# Tuning a two-helix minibinder against a bacterial DNA repair protein

The target is a bacterial methylated-DNA--protein-cysteine methyltransferase: MRWMSVPSPIGDLVLTADDGRLSRLEFGARQRRAGESGGRGPRVVGPPSPDEPVLAAAAEQLQAYFAGRLTEFDLPLSMAGSEFERAVWAELSRIPYGETRSYGDVARAVAGDVGASRAVGIANNHNPVAVIVPCHRVVGANRKLVGYGGGLDRKVFLLELEARVQLTTAGLFAP

The starting design is a 63-residue minibinder: SEYERELMAFIRQVEPKLEAKWAEYRANRGEPDAPAVKRELERAERGLQTLRDVVRELRRQAQ

Predicted structure:
Amino acid sequence: MRWMSVPSPIGDLVLTADDGRLSRLEFGARQRRAGESGGRGPRVVGPPSPDEPVLAAAAEQLQAYFAGRLTEFDLPLSMAGSEFERAVWAELSRIPYGETRSYGDVARAVAGDVGASRAVGIANNHNPVAVIVPCHRVVGANRKLVGYGGGLDRKVFLLELEARVQLTTAGLFAP
Amino acid sequence: SEYERELMAFIRQVEPKLEAKWAEYRANRGEPDAPAVKRELERAERGLQTLRDVVRELRRQAQ
């Protein structure tokens, strides 16, 4: 396992690679005040490997994404999960930049049945490669922003970023 | 909610520009690039709807 940390507008992103493929993108631990119970950041061991090719490529693409210059990631991924989880994550990757789908839409696509929406939500929250596999693009009924493993503030940020870029592409704002 | 106000102000600036772009598209439906222009405007409409969804969430959080 090789890893590195990438700064971003939504906090540090901790990237993990296995066998030359990106396997995790996790949000780093937030600074916590003395006396507060704290979540832990991702578990990584040893020094970072920023020169690992897939990690360097991911860092470059993430920088371009947050700058609004990249709308599709091109990275080799290796995501461990159940057959159902991998099917959900593959469907997430089909959601175009700046668009959203409901949990029901994803359930219908994956299982042929909107009744799987709660299971899709659980799988969506277990996404091992946040941002790059766009779990933030899944919304609840009536387009309600619900549930995001990285917190709703990060989801809001990502959705707003993508929407502003789409509006710029349509020529509604000068660069 | 300064963030919400800023986002609403942005939405209000975009809405008339997008409507003007639609009017231009409608006047030029015969041009070779009209299908691509339509697709761009449809993407912009989806982006604008996403921003409205964000505002709705920000308002819910303030309650």
């Amino acid at each position: 396992m090789r890893w590195m940390s990438v700064p971003s507008p939504i906090g540090d992103l901790v990237l993990t690679a296995d066998d030359g493929r990106l396997s995790r993108l996790e949000f780093g631990a937030r600074q916590r005040r003395a006396g507060e119970s704290g979540g832990r950041g991702p578990r990584v061991v040893g020094p970072p490997s920023p020169d690992e090719p897939v990690l360097a490529a991911a860092a470059e693409q993430l920088q371009a994404y947050f700058a609004g210059r990249l709308t599709e990631f091109d990275l080799p991924l290796s995501m461990a999960g159940s057959e159902f989880e991998r099917a959900v994550w593959a469907e997430l990757s089909r959601i175009p930049y700046g668009e959203t789908r409901s949990y029901g839409d994803v359930a219908r696509a994956v299982a042929g049945d909107v009744g799987a929406s709660r299971a899709v939500g659980i799988a969506n929250n277990h996404n091992p490669v946040a941002v790059i596999v766009p779990c933030h693009r899944v919304v609840g009924a009536n387009r309600k922003l619900v549930g995001y493993g990285g917190g709703l503030d990060r989801k809001v940020f990502l959705l707003e970023l993508e929407a502003r870029v789409q509006l710029t592409t349509a020529g509604l704002f000068a660069p | 909610s300064e963030y919400e106000r800023e986002l609403m102000a942005f939405i209000r600036q975009v809405e008339p520009k997008l409507e003007a772009k639609w009017a231009e598209y409608r006047a030029n439906r015969g041009e070779p690039d009209a299908p691509a222009v339509k697709r761009e405007l449809e993407r912009a409409e989806r982006g604008l709807q996403t921003l409205r969804d964000v505002v709705r969430e920000l308002r819910r959080q303030a309650q």

The site centers on a helical stretch of the target, where hydrophobic V156, L159, A163 and L167 alternate with charged E160 and R164. Loops around it supply E99, R143, L145, L172 and F173. The binder lays two helices across this surface.

Every structure and every verdict on binding here comes from computational prediction, not measurement. Each design mutates the template, meaning the best design so far, and is compared with it.

## Design 1: L18F and L51S

With L18F in helix 1 and L51S in helix 2, the design is a much poorer predicted binder. F18 touches the target's L172 just as the leucine does. S51 gives up packing against the target's E160 and A163 for a hydrogen bond to E160, and the binder's Y3 loses its hold on that glutamate. Removing a central hydrophobic side chain is the likelier cause, though the two mutations are not tested separately.

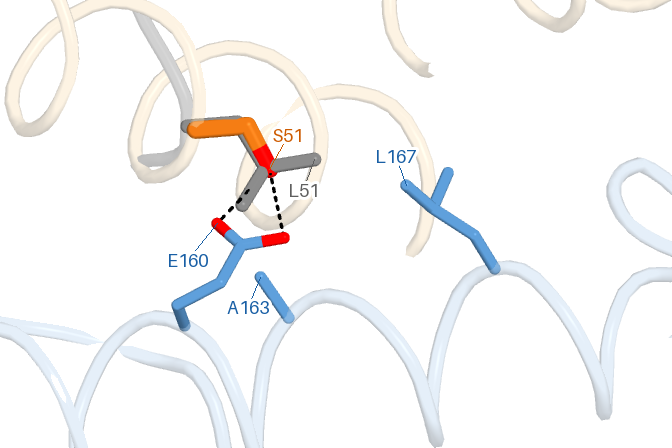
L51S beside the target's E160, A163 and L167, with the old side chain in gray, the new one in orange and target residues in blue. Here and below, any dashes link polar atoms that lie close in one sampled model; the text goes by what most predictions agree on, which may be fewer bonds.

## Design 2: K21M and Q49W

Computed binding goes down when K21M in helix 1 is paired with Q49W in helix 2. Methionine keeps the lysine's contact with the target's L172, but the binder's K17 loses its own. The bulky tryptophan only grazes the target's R143, where glutamine rests against it. Either mutation could be responsible, and neither is kept.

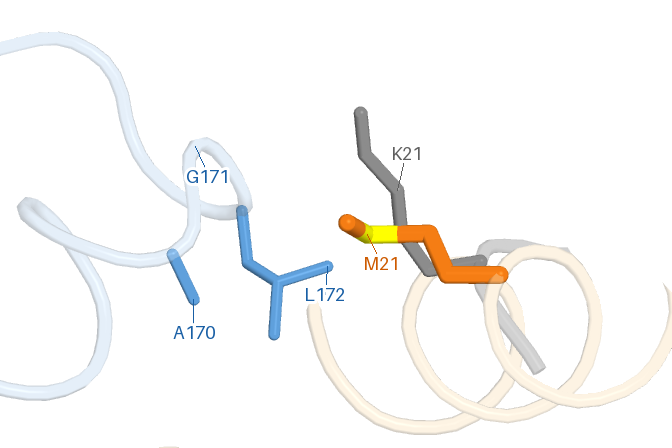
K21M with the target's A170, G171 and L172.

## Design 3: K17R

K17R, in helix 1, leaves the modelled interaction about the same. Arginine preserves the positive charge and the packing on the target's L172, and also reaches A174. That extra touch at the rim seems to add little, so the template stays.

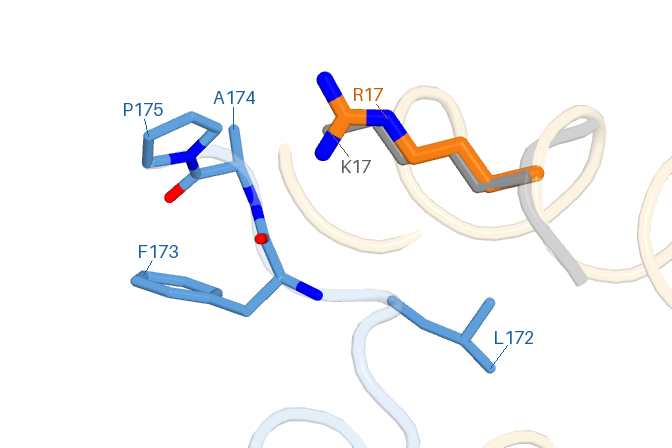
K17R next to target residues L172 to P175.

## Design 4: T50Q

Computed binding holds steady with T50Q. Both side chains sit on the target's L159 and A163 from helix 2, and the binder's R43 picks up a contact with Q166. One polar residue replaces another on a hydrophobic patch, which may be why little changes.

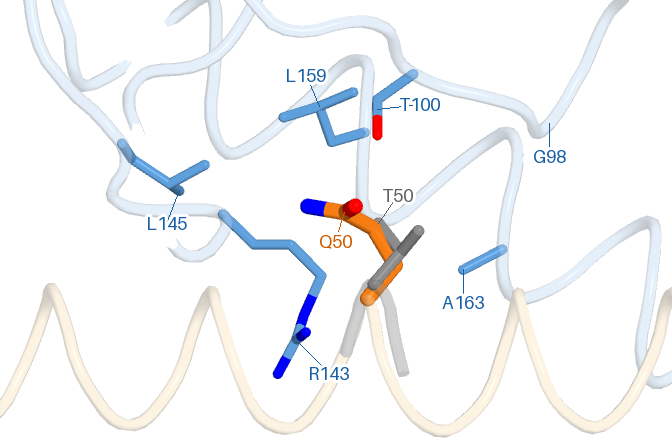
T50Q near the target's R143, L145, L159 and A163.

## Design 5: E57V

E57V, farther along helix 2, makes neither a better nor a poorer predicted binder. Glutamate packs on the target's L145, while valine extends this to L152 and V156, and the binder's D53 now meets L145 too. However, the binder's Y3 comes away from V156, so gains and losses may cancel.

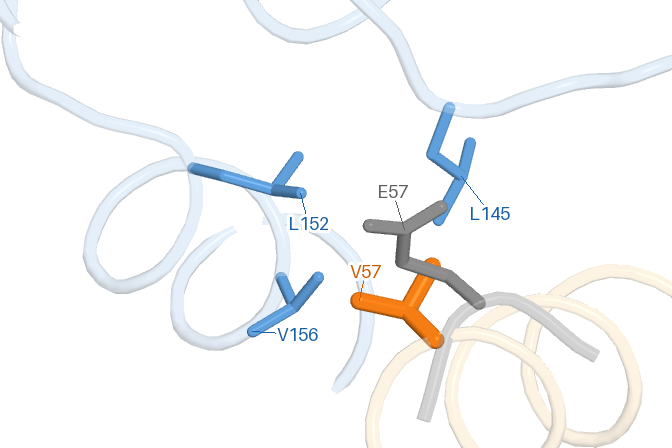
E57V with the target's L145, L152 and V156.

## Design 6: E57K

The modelled interaction gets weaker with E57K. Lysine adds the target's L152 to the existing L145 contact. Y3 again leaves V156, but that also happens with valine and is unlikely to explain the drop. Charge may: the mutation makes this end of helix 2 more positive, and the binder's R60 now lies close to the target's like-charged K144.

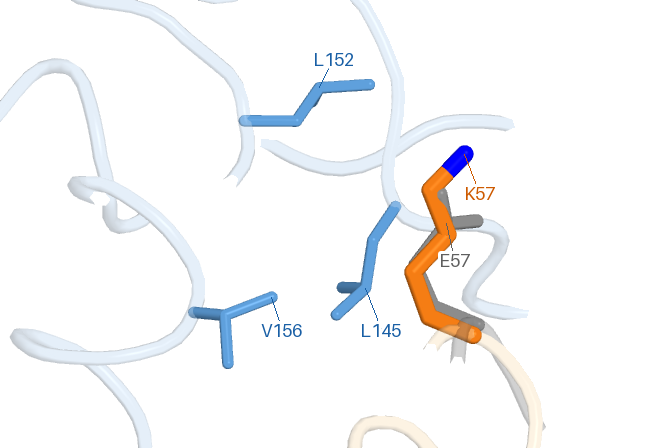
E57K with the target's L145, L152 and V156.

## Design 7: R43K

Swapping in lysine with R43K has no clear effect on computed binding. At this helix 2 position, arginine only brushes the target's Q166, whereas lysine settles against it. The charge is conserved, and the closer fit apparently counts for little. The starting design is still the template.

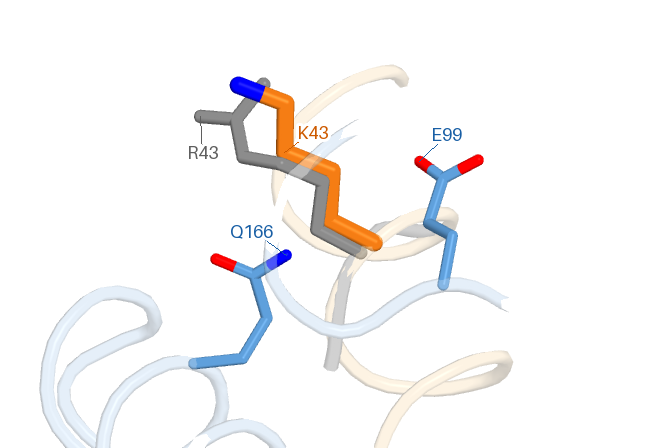
R43K beside the target's E99 and Q166.

## Design 8: T50V

T50V gives a better predicted binder. Valine has nearly the shape of threonine, with a methyl in place of the hydroxyl, and covers the same target residues, L159 and A163. The binder also gains contacts from K17 to F173 and from L51 to L167. Since polar glutamine brings no benefit here, the patch probably prefers a small, fully nonpolar partner. This design becomes the template.

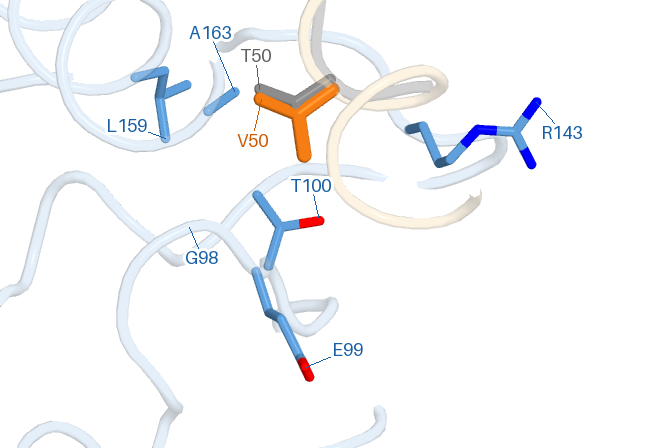
T50V near the target's E99, R143, L159 and A163.

## Design 9: Y3H

Computed binding goes up with Y3H, near the start of helix 1. Histidine retains tyrosine's hydrogen bond and packing with the target's E160 but no longer touches V156. Meanwhile, the binder's L51 gains a contact with R164. Perhaps the smaller ring lets the helices seat more snugly, though the contacts alone don't settle it. H3 joins V50 in the template.

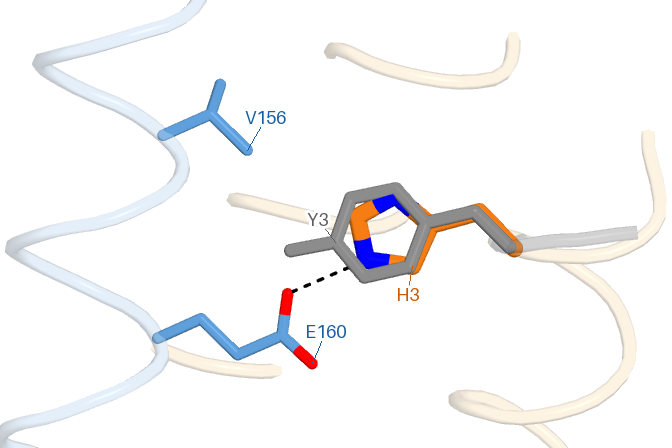
Y3H with the target's V156 and E160.

## Design 10: V14A and R46A

Together, V14A in helix 1 and R46A in helix 2 leave the modelled interaction essentially unchanged. Position 14 shifts from the target's L167 to F173, which the binder's Q13 now touches as well. A46 still meets the target's E99 but cannot form arginine's salt bridge. That bridge looks dispensable, unless the new packing masks its loss. The template keeps V14 and R46.

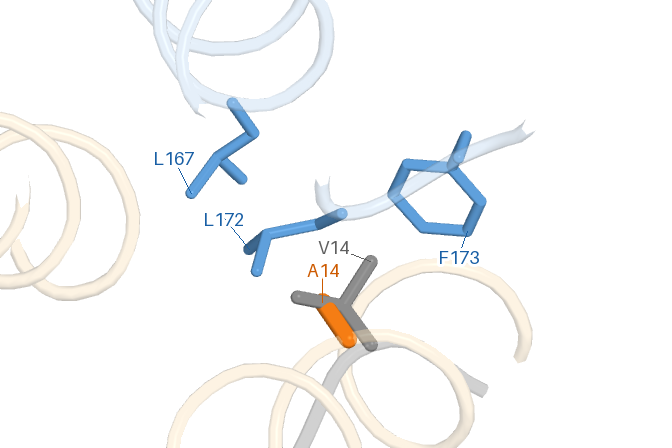
V14A among the target's L167, L172 and F173.

## Design 11: E6M and L7K

With E6M and L7K, both in helix 1, the modelled interaction gets much weaker. E6 sits near the target's like-charged E160 but forms a salt bridge with R164, while methionine finds no lasting contact. K7 keeps leucine's packing on E160 and adds a salt bridge to it, yet the binder loses the H3 hydrogen bond to E160 and the L51 contact with R164. Lysine may compete with histidine, or the missing E6 bridge may matter more. The pair cannot tell us which.

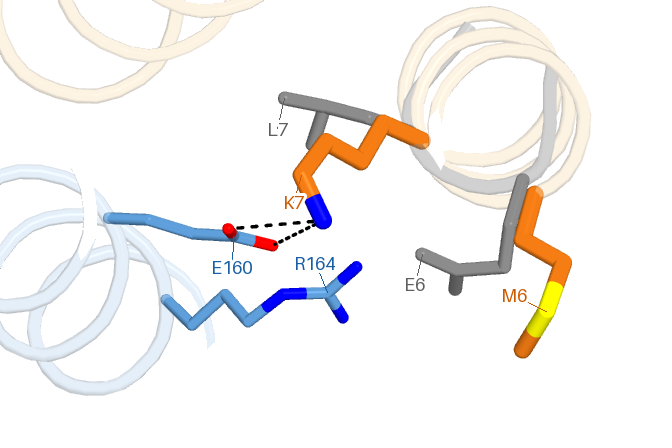
L7K and E6M facing the target's E160 and R164.

## Design 12: V54I

V54I is a comparable predicted binder to the template. From helix 2, valine only skims the target's V156, L159 and E160, and the longer isoleucine packs against the last two. There seems to be room for the extra carbon but no clear reward, so V54 stays.

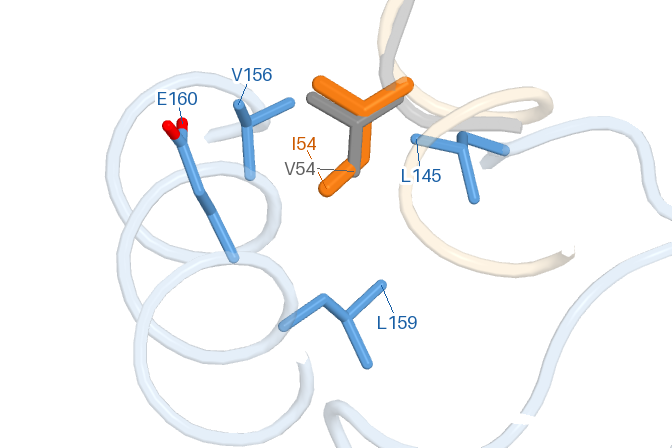
V54I with the target's L145, V156, L159 and E160.

## Design 13: Q49D

Computed binding hardly moves with Q49D. An acid near the target's R143 could form a salt bridge, but this short helix 2 side chain makes less contact than glutamine does. The binder's R56 also loses its hydrogen bonds to the backbone of N142 and R143, which suggests they contribute little.

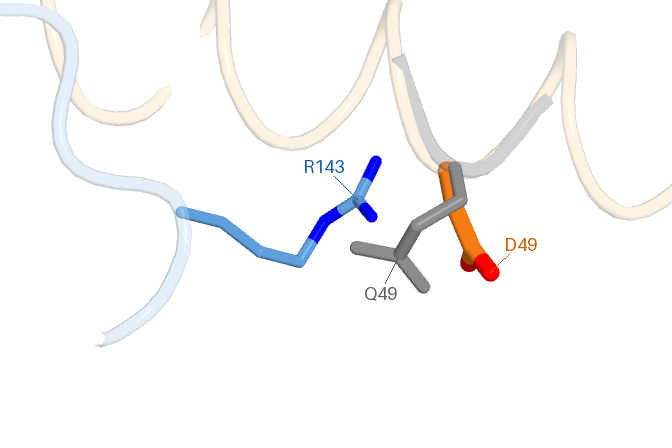
Q49D next to the target's R143.

## Design 14: R60Y

The modelled interaction is much the same after R60Y, near the end of helix 2. Arginine has only a glancing contact with the target's L152, and tyrosine makes no consistent one. The position is probably too peripheral for an aromatic ring to help.

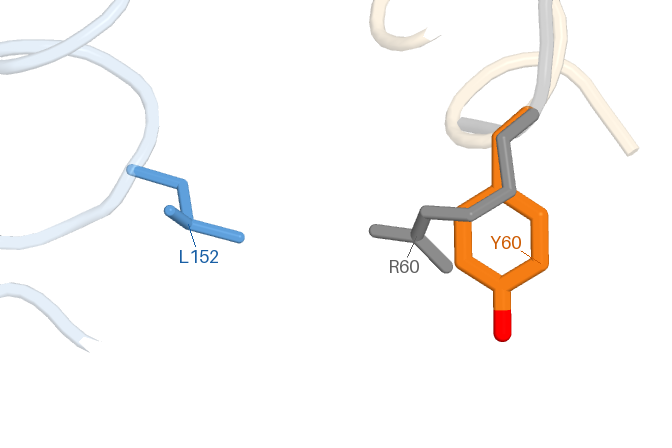
R60Y near the target's L152.

## Design 15: D53Q

D53Q, in helix 2, produces a poorer predicted binder. Glutamine still lies against the target's R143 but lacks the charge for aspartate's salt bridge. The binder also loses the L51 contact with R164 and the hydrogen bonds from R56 to the target's backbone. Those bonds vanish without penalty in design 13, so the salt bridge is the stronger suspect. D53 is retained.

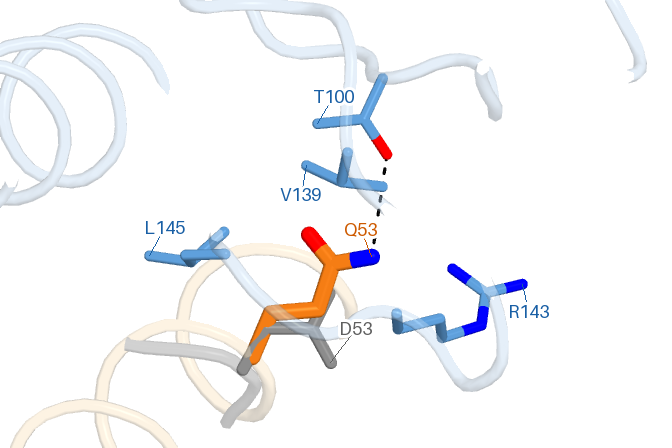
D53Q with the target's T100, V139, R143 and L145.

## Design 16: K17R and A44N

The modelled interaction gets stronger when K17R in helix 1 is combined with A44N in helix 2. R17 keeps lysine's packing on the target's L172 and its hydrogen bond to that residue's backbone, and also lies against F173. A44 only grazes the target's L167, A170 and L172, whereas the larger asparagine packs on L167. K17R alone is neutral in design 3, but that uses an earlier template, so the credit cannot go firmly to A44N. Both mutations enter the template.

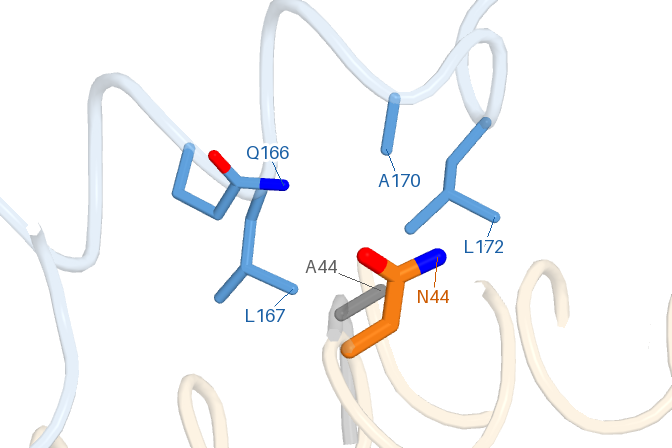
A44N beside the target's Q166, L167, A170 and L172.

## Design 17: L58F

L58F leaves computed binding level with the new template. Phenylalanine turns a faint helix 2 contact with the target's V156 into real packing, and the binder's V54 meets V156 too. As with V54I, more hydrophobic bulk in this region brings no clear gain, and the mutation is not kept.

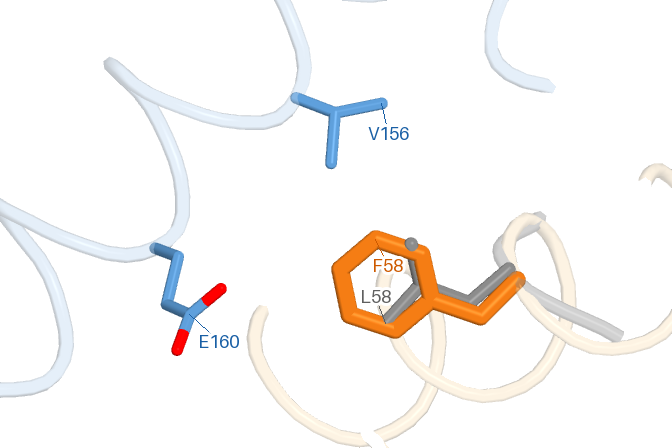
L58F with the target's V156 and E160.

## Design 18: R56V

With R56V in helix 2, the modelled interaction neither strengthens nor weakens appreciably. Arginine donates hydrogen bonds to the backbone of the target's N142 and R143, but also brings its positive charge close to R143. Valine has no stable target contact, so it may shed a benefit and a cost together. R56 stays.

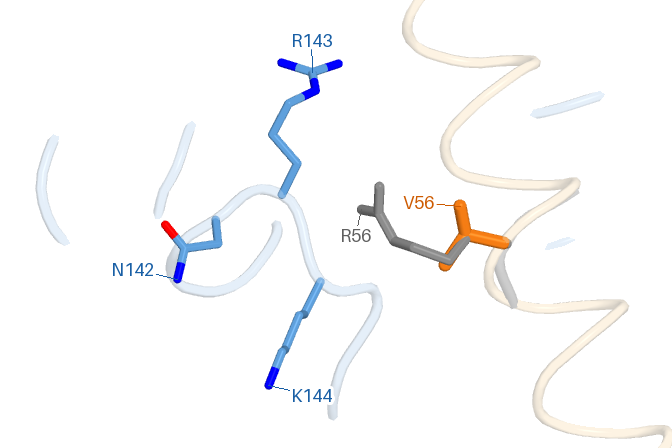
R56V near the target's N142, R143 and K144.

## The final design

The best is design 16, which carries Y3H, K17R, A44N and T50V. It is a far better predicted binder than the starting design, and its interface is modelled with confidence.

Its sequence is: SEHERELMAFIRQVEPRLEAKWAEYRANRGEPDAPAVKRELERNERGLQVLRDVVRELRRQAQ

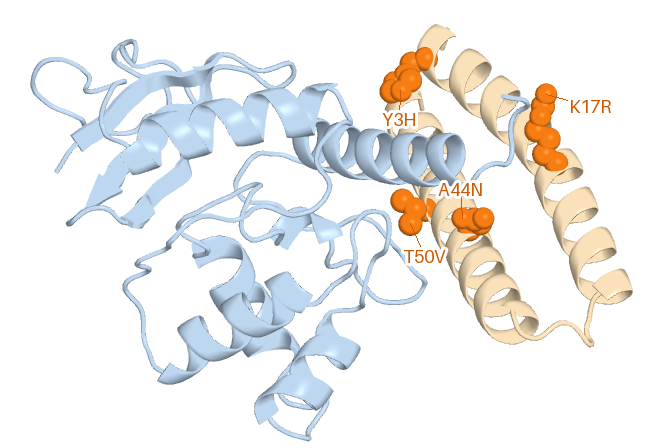
The final complex, with the target in pale blue, the binder in pale orange and the side chains that differ from the start as orange spheres.

## What this target wants

The predictions favor a hydrophobic center. The binder's V50 covers the target's L159 and A163, and small, nonpolar valine does better there than threonine. L51 spans E160, A163, R164 and L167, while F10 and V14 rest on L167 and F173, though F10 is never varied.

Around this center, the models favor well-placed polar groups: histidine at binder position 3 to hydrogen bond with E160, and aspartate at 53 to pair with R143. R17 and N44 are favored as a pair, against the target's L167, L172 and F173.

The predictions argue against a positive charge at binder position 57 and against neutralizing D53. They also disfavor L18F with L51S, E6M with L7K, and K21M with Q49W, so the original residues are the safer choice there. Extra bulk at 54, 58 or 60 brings no computed gain, and neither R46 nor R56 appears essential. On this target, an added contact or salt bridge is no guarantee of better predicted binding.